# Refining an antibody Fv against a DUF951 domain protein

The target is a DUF951 domain-containing protein from the bacterium Shuttleworthia, and the binder is an antibody Fv made of a heavy and a light variable domain.

Target sequence: MPMDLRVGDIVTMKKPHPCGSKDWKLLRVGADIRMECLGCGHLLMLPRNKVEKNIRKVKEQRKPLVADRGRAEV

Starting design, heavy then light chain: VH: EVQLLESGGGLVQPGGSLRLSCAASGFTVRSYTMSWVRQAPGKGLEWVSAIIANSDNTYYADSVKGRFTISRDNSKNTLYLQMNSLRAEDTAVYYCVKHGRKYIGGILQKTESWGRGTTVTVSS VL: QSVLTQPPSVSEAPGQRVTIACSGSSSSLDDYVISWYQQLPGKAPTLLIYYDDERPSGVSDRFSGSKSGTSASLAISGLQSEDEADYYCAASEFNKFNMVFGGGTKVTVL

Predicted complex (target, then binder):
Amino acid sequence: MPMDLRVGDIVTMKKPHPCGSKDWKLLRVGADIRMECLGCGHLLMLPRNKVEKNIRKVKEQRKPLVADRGRAEV
Amino acid sequence: EVQLLESGGGLVQPGGSLRLSCAASGFTVRSYTMSWVRQAPGKGLEWVSAIIANSDNTYYADSVKGRFTISRDNSKNTLYLQMNSLRAEDTAVYYCVKHGRKYIGGILQKTESWGRGTTVTVSS
Amino acid sequence: QSVLTQPPSVSEAPGQRVTIACSGSSSSLDDYVISWYQQLPGKAPTLLIYYDDERPSGVSDRFSGSKSGTSASLAISGLQSEDEADYYCAASEFNKFNMVFGGGTKVTVL
Repeated sequence: MPMDLRVGDIVTMKKPHPCGSKDWKLLRVGADIRMECLGCGHLLMLPRNKVEKNIRKVKEQRKPLVADRGRAEV
Repeated sequence: EVQLLESGGGLVQPGGSLRLSCAASGFTVRSYTMSWVRQAPGKGLEWVSAIIANSDNTYYADSVKGRFTISRDNSKNTLYLQMNSLRAEDTAVYYCVKHGRKYIGGILQKTESWGRGTTVTVSS
Repeated sequence: QSVLTQPPSVSEAPGQRVTIACSGSSSSLDDYVISWYQQLPGKAPTLLIYYDDERPSGVSDRFSGSKSGTSASLAISGLQSEDEADYYCAASEFNKFNMVFGGGTKVTVL
């Protein structure tokens, strides 16, 4: 069963990337998943089923609240 | 505030070596992916190298692979580019680049900070 | 060597719209993430567009990016004299850590 994943979502993976981050921004969702590590900027493309097996949670980002200054850099 | 100051450029003969430095302030160099981008006189931009946040992973453009080495010194908060076996086509302004992110309105956005560059001239 | 082709220059009158094409040499840009950079005369480049079409905070909504097939495009609406600069597209490939810049486009406001 495919998960409900959408472009712009932030996914938290079970395993950390070597930079220590577990968070990825989805850039394309289809037969493969294209995403960027939010810790270091690594661009990764993997088959959808492999990504879905390793997702711990999904943070939906369909509506921005208000544009303002950020709290801190990542 | 983020500041990046490149230095170490100069005139060098073909086959020579230089080490560029990028002194950083306002952030910890190790915590961010850092890169070098160069621009030959009157020409466009060329990505040269990157070192990955919180790791020792490095990447190079094919044009410099085997001749250039990117590194950082965490105690000095400084990024380096060691350039060996220099060629005339390496003549350029070299920019240090910080790759970051910040939250704005609850949305994570990409940021980039560029230094002012340091000039390398490889000439007989 | 750039694998991305841009026109060397474009020009238009103030208030008008210009578009800058960025074309892959022989393949789709689908496998790449496109960024755009503005370089004002004598200055370092600044990030204008990332993730194909997203603007950083502080970049005017007069700038927009798009990507389709073998081409990406930067549009500048409401052209102003301060938009005179060189503009570069850049492509980053998935599963590799690299970036390739286009040759750059000089925008002239007539």

Binder residues carry the prefix H: or L:, and target residues have no prefix. Numbers run sequentially along each chain, so they may differ from standard antibody numbering. The structures and the outcomes below are all computed, not measured: a structure prediction model builds each complex, and its scoring of the interface supplies the verdict on binding. Whether any of these designs binds in reality is unknown.

## The site and the starting interface

The modelled site is a patch of strands and loops with mixed chemistry. It has basic residues (K25, R28, R34), an acidic one (E36), greasy ones (I10, L27, L38, L43, L44, M45) and a loop around C40, G41 and H42.

The starting heavy chain reaches the C40 loop with H:T33, H:I52 and H:A53, and C19 with H:N54. In CDR-H3, H:R101 and H:K110 form salt bridges with E36, H:L108 rests against L38 and V74, and H:G105 and its neighbours meet D68 and P64. The light chain covers the basic and greasy side. L:D30 and L:D31 pair with R28 and R34, L:E54 pairs with K25, L:Y51 contacts E36, L:F94 and L:N95 lie along the strand from L43 to M45, and L:F97 touches H42.

Each variant below is built from the best design so far and compared with it.

## The far end of CDR-H3 and the C40 loop

The first variant makes one change, H:Y103F. In the starting design H:Y103 sits in CDR-H3 and only grazes the target stretch from D68 to A72. The change removes a hydroxyl and keeps the aromatic ring.

The variant is far inferior by the score, so the starting design remains the best so far. The model does not settle on a reliable placement for H:F103, so there are no new contacts to read. The light contacts of the original tyrosine do not explain so large a predicted loss.

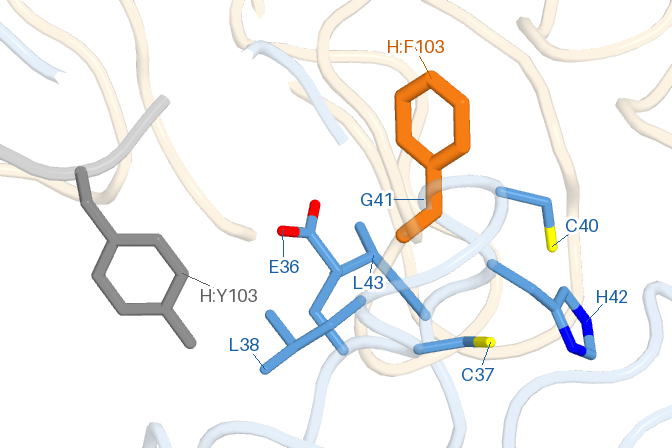
Close-up of H:Y103F laid onto the earlier design's pose, with the old side chain in gray, the new one in orange and target residues in blue, including E36, L38, C40 and H42. Only one of the repeated predictions is pictured each time, with dashes for its possible hydrogen bonds; the text goes by what most predictions agree on, which may be fewer bonds.

The next variant pairs H:T33N in CDR-H1 with H:I104V in CDR-H3. H:T33 gives a side-chain hydrogen bond to the backbone of C40, and H:I104 lies against D68.

The predicted effect is negative, and the variant is set aside. H:N33 keeps the hydrogen bond to the C40 backbone and also touches C40 itself, while H:V104 has no lasting contact with the target. Elsewhere, H:A53 loses its contact with C40. Valine is smaller than isoleucine, which may explain the lost contact with D68, but the two changes came together and neither can be blamed alone.

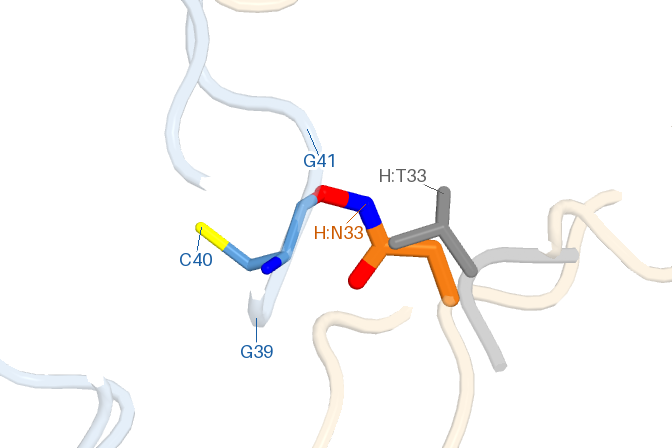
Close-up of H:T33N beside target residues G39, C40 and G41.

Another variant combines H:G100Y and H:Y103D. H:G100 makes no steady contact with the target, and H:Y103 still only brushes D68 to A72. One change adds a large aromatic side chain where there was none, and the other swaps an aromatic for an acid.

Together they are predicted to destabilize the complex strongly, and the best design so far is unchanged. Neither new residue is placed with confidence, so the model offers no contact-level reason and no way to divide the loss between them.

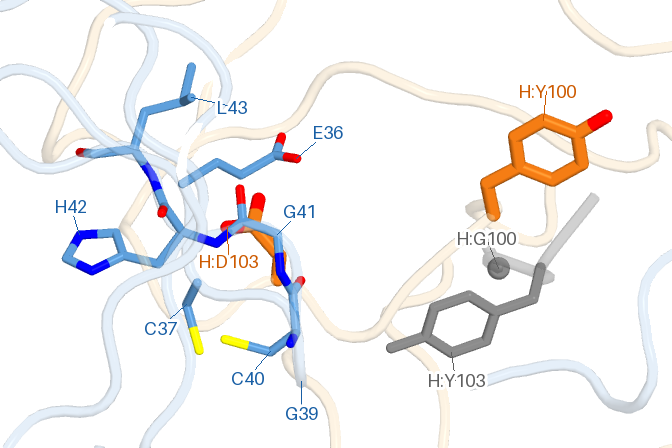
Close-up of H:G100Y and H:Y103D laid onto the earlier design's pose, near target residues E36, C37, C40 and H42.

H:G105D changes a CDR-H3 glycine whose backbone hydrogen-bonds to D68. The new side chain is acidic, like D68 itself.

Predicted affinity stays about level, so the change is not carried forward. H:D105 loses the backbone hydrogen bond and gains no steady contact in return. That bond therefore seems to contribute little to the prediction.

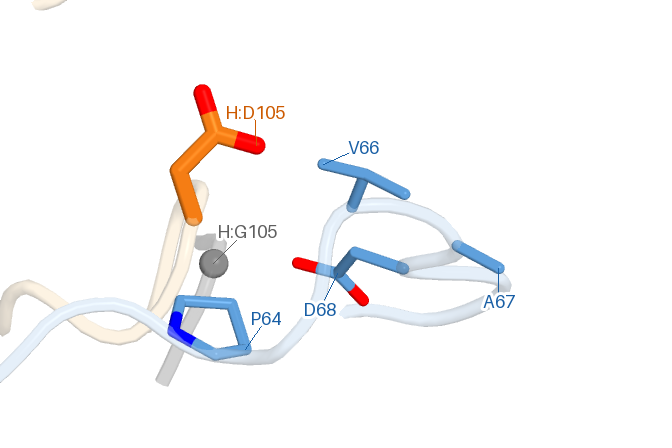
Close-up of H:G105D near target residues P64, V66, A67 and D68.

## Position H:101, facing E36

H:R101Y replaces a positively charged CDR-H3 residue. H:R101 forms a salt bridge with E36 and lies against L38 and V74, so the change gives up a charge pair for an aromatic ring with a hydroxyl.

The variant is superior by the score and becomes the best design so far. H:Y101 hydrogen-bonds to E36 and to the backbone of C37, and its side chain rests on E36 and L38. The pose shifts as well: H:Y103 now hydrogen-bonds to E60 and lies against it, while H:Y32 and H:K98 let go of E73. Tyrosine can combine polar and greasy contact, which may suit a spot where an acid sits beside a leucine, though the shifted pose may also contribute.

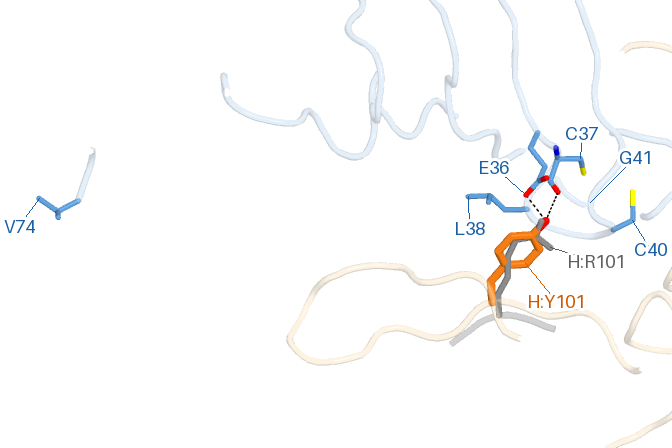
Close-up of H:R101Y near target residues E36, C37, L38 and V74.

The same position is changed again with H:Y101L, now starting from the tyrosine that bonds to E36 and the C37 backbone and covers E36 and L38. Leucine is greasy but has no polar group on its side chain.

Predicted affinity falls sharply, and H:Y101 stays. H:L101 keeps only the contact with L38, and L:E54 also loses its salt bridge with K25. The likely reason is that leucine cannot replace the tyrosine's hydrogen bonds.

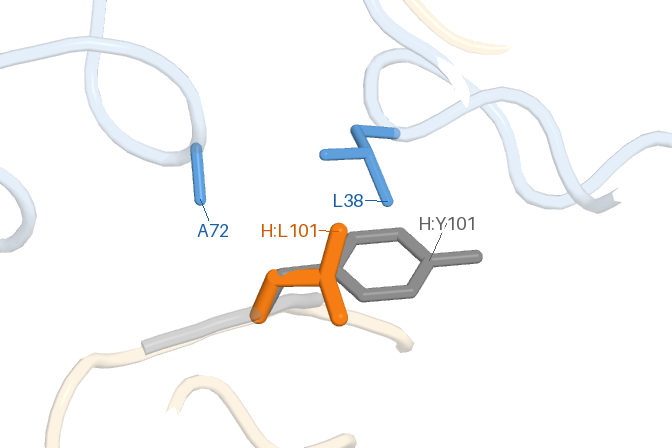
Close-up of H:Y101L with the old binder laid onto the new pose, near target residues L38 and A72.

## The light chain: CDR-L1 and the end of CDR-L3

L:D30W acts on the basic part of the site. In the best design so far, L:D30 forms a salt bridge with R28, and its backbone hydrogen-bonds to R28 and R34. The change trades an acid for a large aromatic.

The predicted effect is neutral, and L:D30 is kept. L:W30 lies against both R28 and R34 and keeps the backbone hydrogen bond to R34. Broad aromatic contact with the arginines may make up for the lost charge pair.

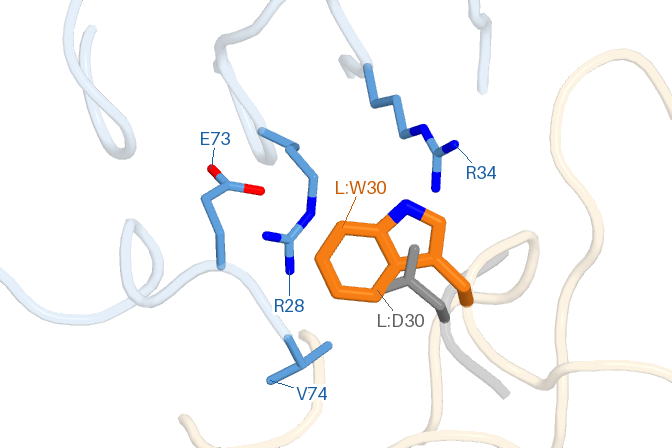
Close-up of L:D30W near target residues R28, R34, E73 and V74.

A paired variant then makes L:K96I and L:F97L in CDR-L3. L:K96 is only marginally near L43, while L:F97 touches H42.

The pair is expected to hurt binding badly, and the best design so far stands. Neither new residue holds a steady contact with the target, and the pose shifts. Losing the aromatic ring beside H42 is one plausible cause, but L:K96I was changed at the same time.

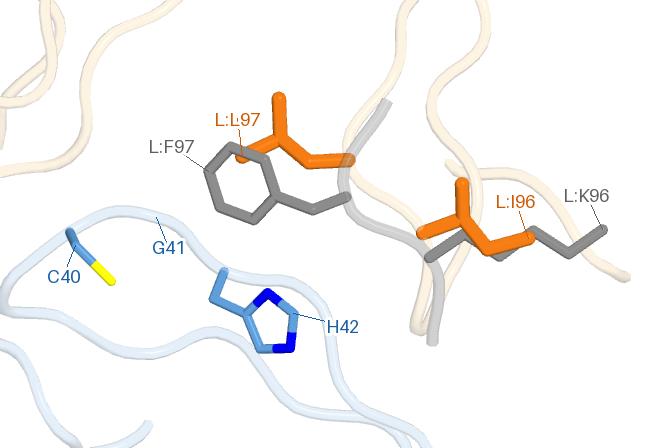
Close-up of L:K96I and L:F97L near target residues C40, G41 and H42.

## Both sides of E36

This variant joins H:Y101P with L:Y51R. Both tyrosines contact E36. H:Y101 also reaches L38 and the C37 backbone, and L:Y51 also lies against K25 and L27.

By the score the variant is far inferior, and both tyrosines are retained. The model now shows a different pose. H:P101 touches C40, G41 and H42, with a backbone hydrogen bond to H42, while L:R51 forms a salt bridge with E36 and touches L43. New contacts, even a well-matched charge pair, do not rescue the prediction, and the changes cannot be separated.

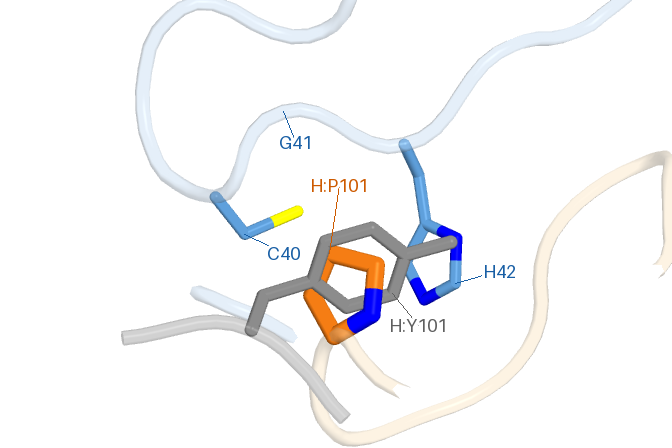
Close-up of H:Y101P with the old binder laid onto the new pose, near target residues C40, G41 and H42.

## The greasy spot at I10 and L38

Here H:Y59I in CDR-H2 is joined with H:L108K in CDR-H3. H:Y59 is at the edge of the interface, just within reach of H42. H:L108 sits against I10 and L38 in the best design so far.

The variant is predicted to destabilize the complex, and it is dropped. H:I59 has no steady contact. H:K108 still touches I10 and L38, and its backbone hydrogen-bonds to K25. Placing a positive charge against two greasy residues may be costly, but H:Y59I could share the blame.

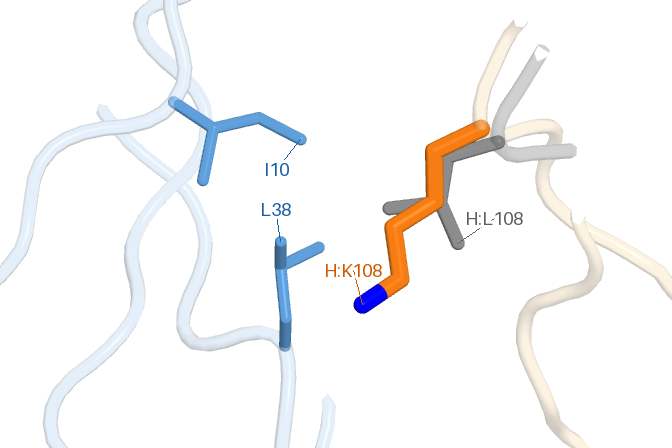
Close-up of H:L108K near target residues I10 and L38.

## CDR-L2 between K25 and E36

L:Y51F and L:E54Q come together. L:Y51 lies against K25, L27 and E36 and hydrogen-bonds to E36, while L:E54 forms a salt bridge with K25. One change removes a hydroxyl, and the other removes a negative charge.

The predicted effect is strongly negative, so the best design so far keeps both original residues. L:F51 retains the tyrosine's packing but not its hydrogen bond, and L:Q54 has no steady contact. On the heavy chain, H:N54 loses C19 and H:Y101 loses its bond to the C37 backbone. The lost polar and charged contacts are a reasonable explanation, though the share of each change is unknown.

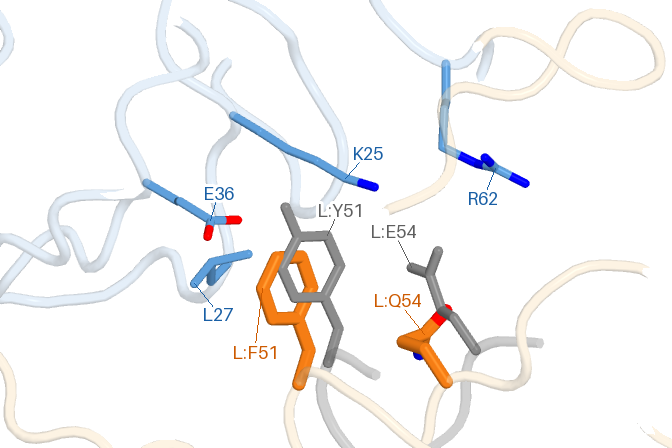
Close-up of L:Y51F and L:E54Q near target residues K25, L27, E36 and R62.

## CDR-H2 and CDR-H3 together again

H:Y59F and H:L108I revisit two earlier positions with milder changes. H:Y59 is still just within reach of H42, and H:L108 still sits against I10 and L38.

This variant is also inferior by the score, and the best design so far holds. H:F59 has no steady contact, while H:I108 touches the same I10 and L38 as leucine did. The contacts at position 108 therefore do not explain the loss. Elsewhere, H:N54 loses C19 and H:Y103 loses E60, which may matter more.

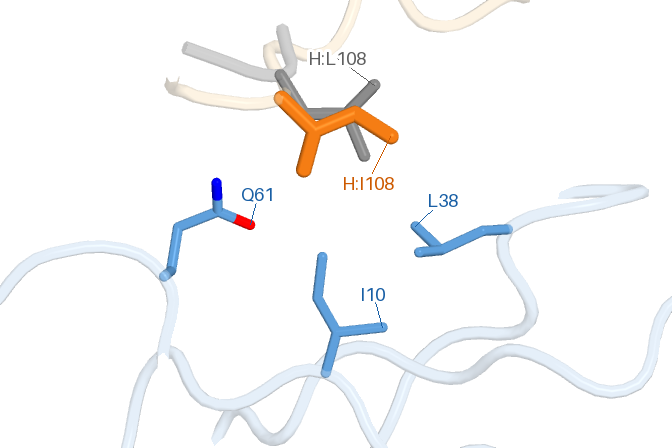
Close-up of H:L108I near target residues I10, L38 and Q61.

## Aromatic and charged side chains in the light chain

The next variant pairs L:D31Y in CDR-L1 with L:F97W in CDR-L3. L:D31 forms a salt bridge with R34, and L:F97 touches H42. Both changes bring in a larger aromatic, and the first gives up a negative charge.

Predicted affinity rises, and this variant becomes the best design so far. L:Y31 lies against R34 and M45. L:W97 covers C40, G41 and H42 and hydrogen-bonds to H42. The larger aromatic surfaces are a likely source of the gain, but the pair does not show which change matters more.

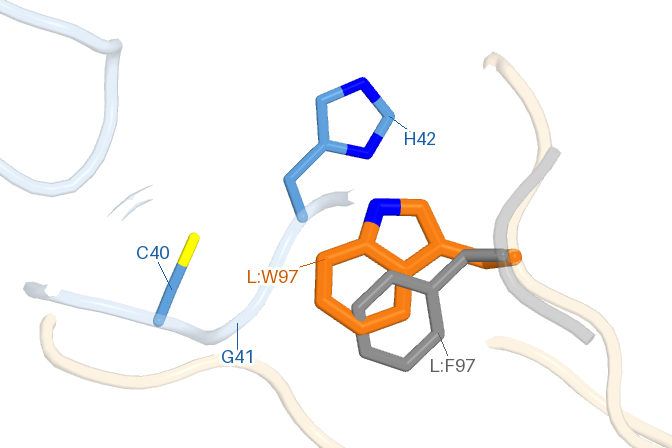
Close-up of L:F97W near target residues C40, G41 and H42.

## Position H:101 with a basic side chain

H:Y101K puts a positive charge back at this position in place of the tyrosine, which hydrogen-bonds to E36 and the C37 backbone and rests on E36 and L38.

The change is predicted to be strongly destabilizing, and H:Y101 remains. The model gives H:K101 no dependable position, so its contacts are unknown. An opposite charge near E36 is evidently not enough for a good prediction here.

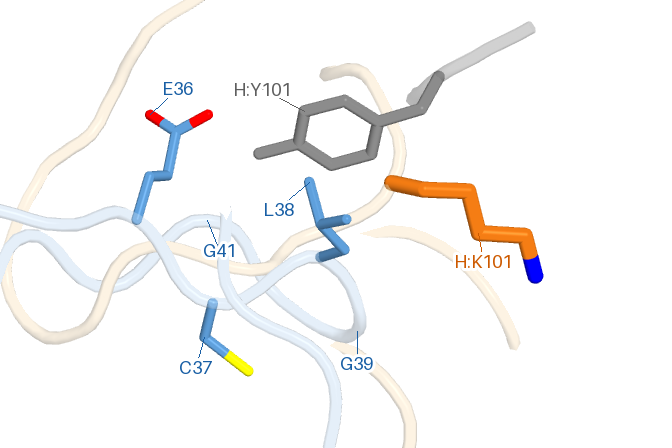
Close-up of H:Y101K laid onto the earlier design's pose, near target residues E36, C37, L38 and G41.

## The two ends of CDR-L3

L:E93P changes a residue that barely reaches L43, exchanging an acid for a rigid, uncharged proline.

The score hardly moves, so the best design so far stays as it is. L:P93 is as marginal to L43 as the glutamate was, and L:F94 loses its contact with L27. A residue this far from the target has little to lose, which fits the result.

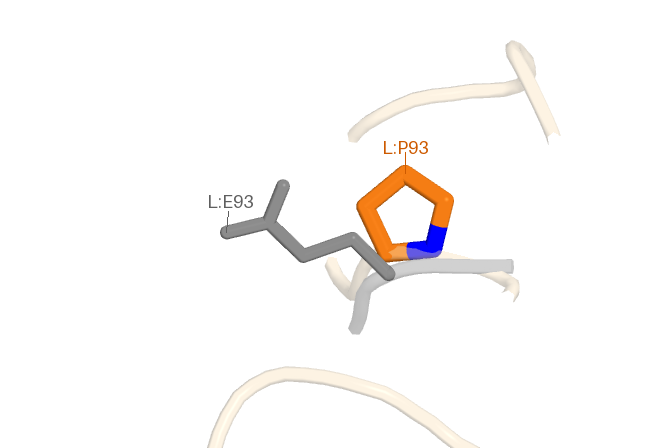
Close-up of L:E93P, with no target residue near enough to be drawn.

L:W97R tests the tryptophan on its own. L:W97 covers C40, G41 and H42 and hydrogen-bonds to H42; arginine is polar and charged, with no aromatic ring.

The change is expected to hurt, and L:W97 is kept. L:R97 still hydrogen-bonds to H42 and touches it, but no longer covers C40 and G41. The bond to H42 alone does not seem to be enough; the aromatic surface probably matters too.

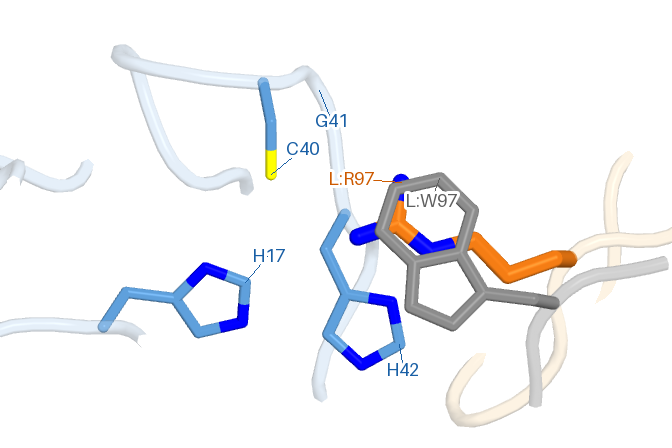
Close-up of L:W97R near target residues H17, C40, G41 and H42.

## The final design

The best design overall carries H:R101Y, L:D31Y and L:F97W. It is predicted to be far superior to the starting design, with moderate confidence in its modelled interface.

Final design, heavy then light chain: VH: EVQLLESGGGLVQPGGSLRLSCAASGFTVRSYTMSWVRQAPGKGLEWVSAIIANSDNTYYADSVKGRFTISRDNSKNTLYLQMNSLRAEDTAVYYCVKHGYKYIGGILQKTESWGRGTTVTVSS VL: QSVLTQPPSVSEAPGQRVTIACSGSSSSLDYYVISWYQQLPGKAPTLLIYYDDERPSGVSDRFSGSKSGTSASLAISGLQSEDEADYYCAASEFNKWNMVFGGGTKVTVL

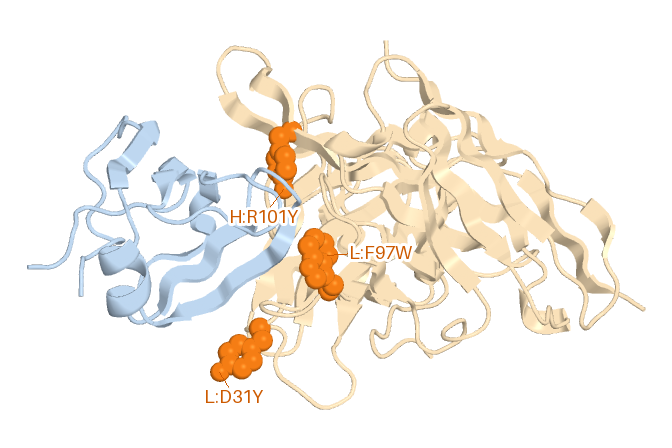
The whole final complex, with the target in pale blue, the binder in pale orange and the side chains that differ from the start as orange spheres.

## What this target wants from a binder

Position H:101 gives the clearest lesson. The predictions favor tyrosine, which reaches E36, L38 and the C37 backbone together. Arginine does less well, leucine and lysine do much worse, and proline fails in a paired change. Neither charge nor grease alone appears sufficient beside E36.

At L:97, beside C40, G41 and H42, the predictions favor a broad aromatic that can also hydrogen-bond. Tryptophan beats arginine in a direct comparison. Its advantage over phenylalanine, and the loss with leucine, come from paired changes and are less certain.

Around the basic residues, L:30 tolerates either an acid or tryptophan, and L:31 accepts tyrosine within a favorable pair. In CDR-L2, it is prudent to keep the hydroxyl of L:Y51 near E36 and the negative charge of L:E54 near K25, since losing both together is predicted to be very costly.

At H:108, leucine against I10 and L38 is the safest choice, though both alternatives were tried alongside changes at H:59. H:Y103 also deserves caution: removing its hydroxyl is predicted to be very harmful, for reasons the contacts do not show. H:105 and L:93 look more tolerant, at least of the single change tried at each.

H:K110, L:V33, L:F94 and L:N95 also make contacts in the final model, but they were never varied, so their importance remains untested.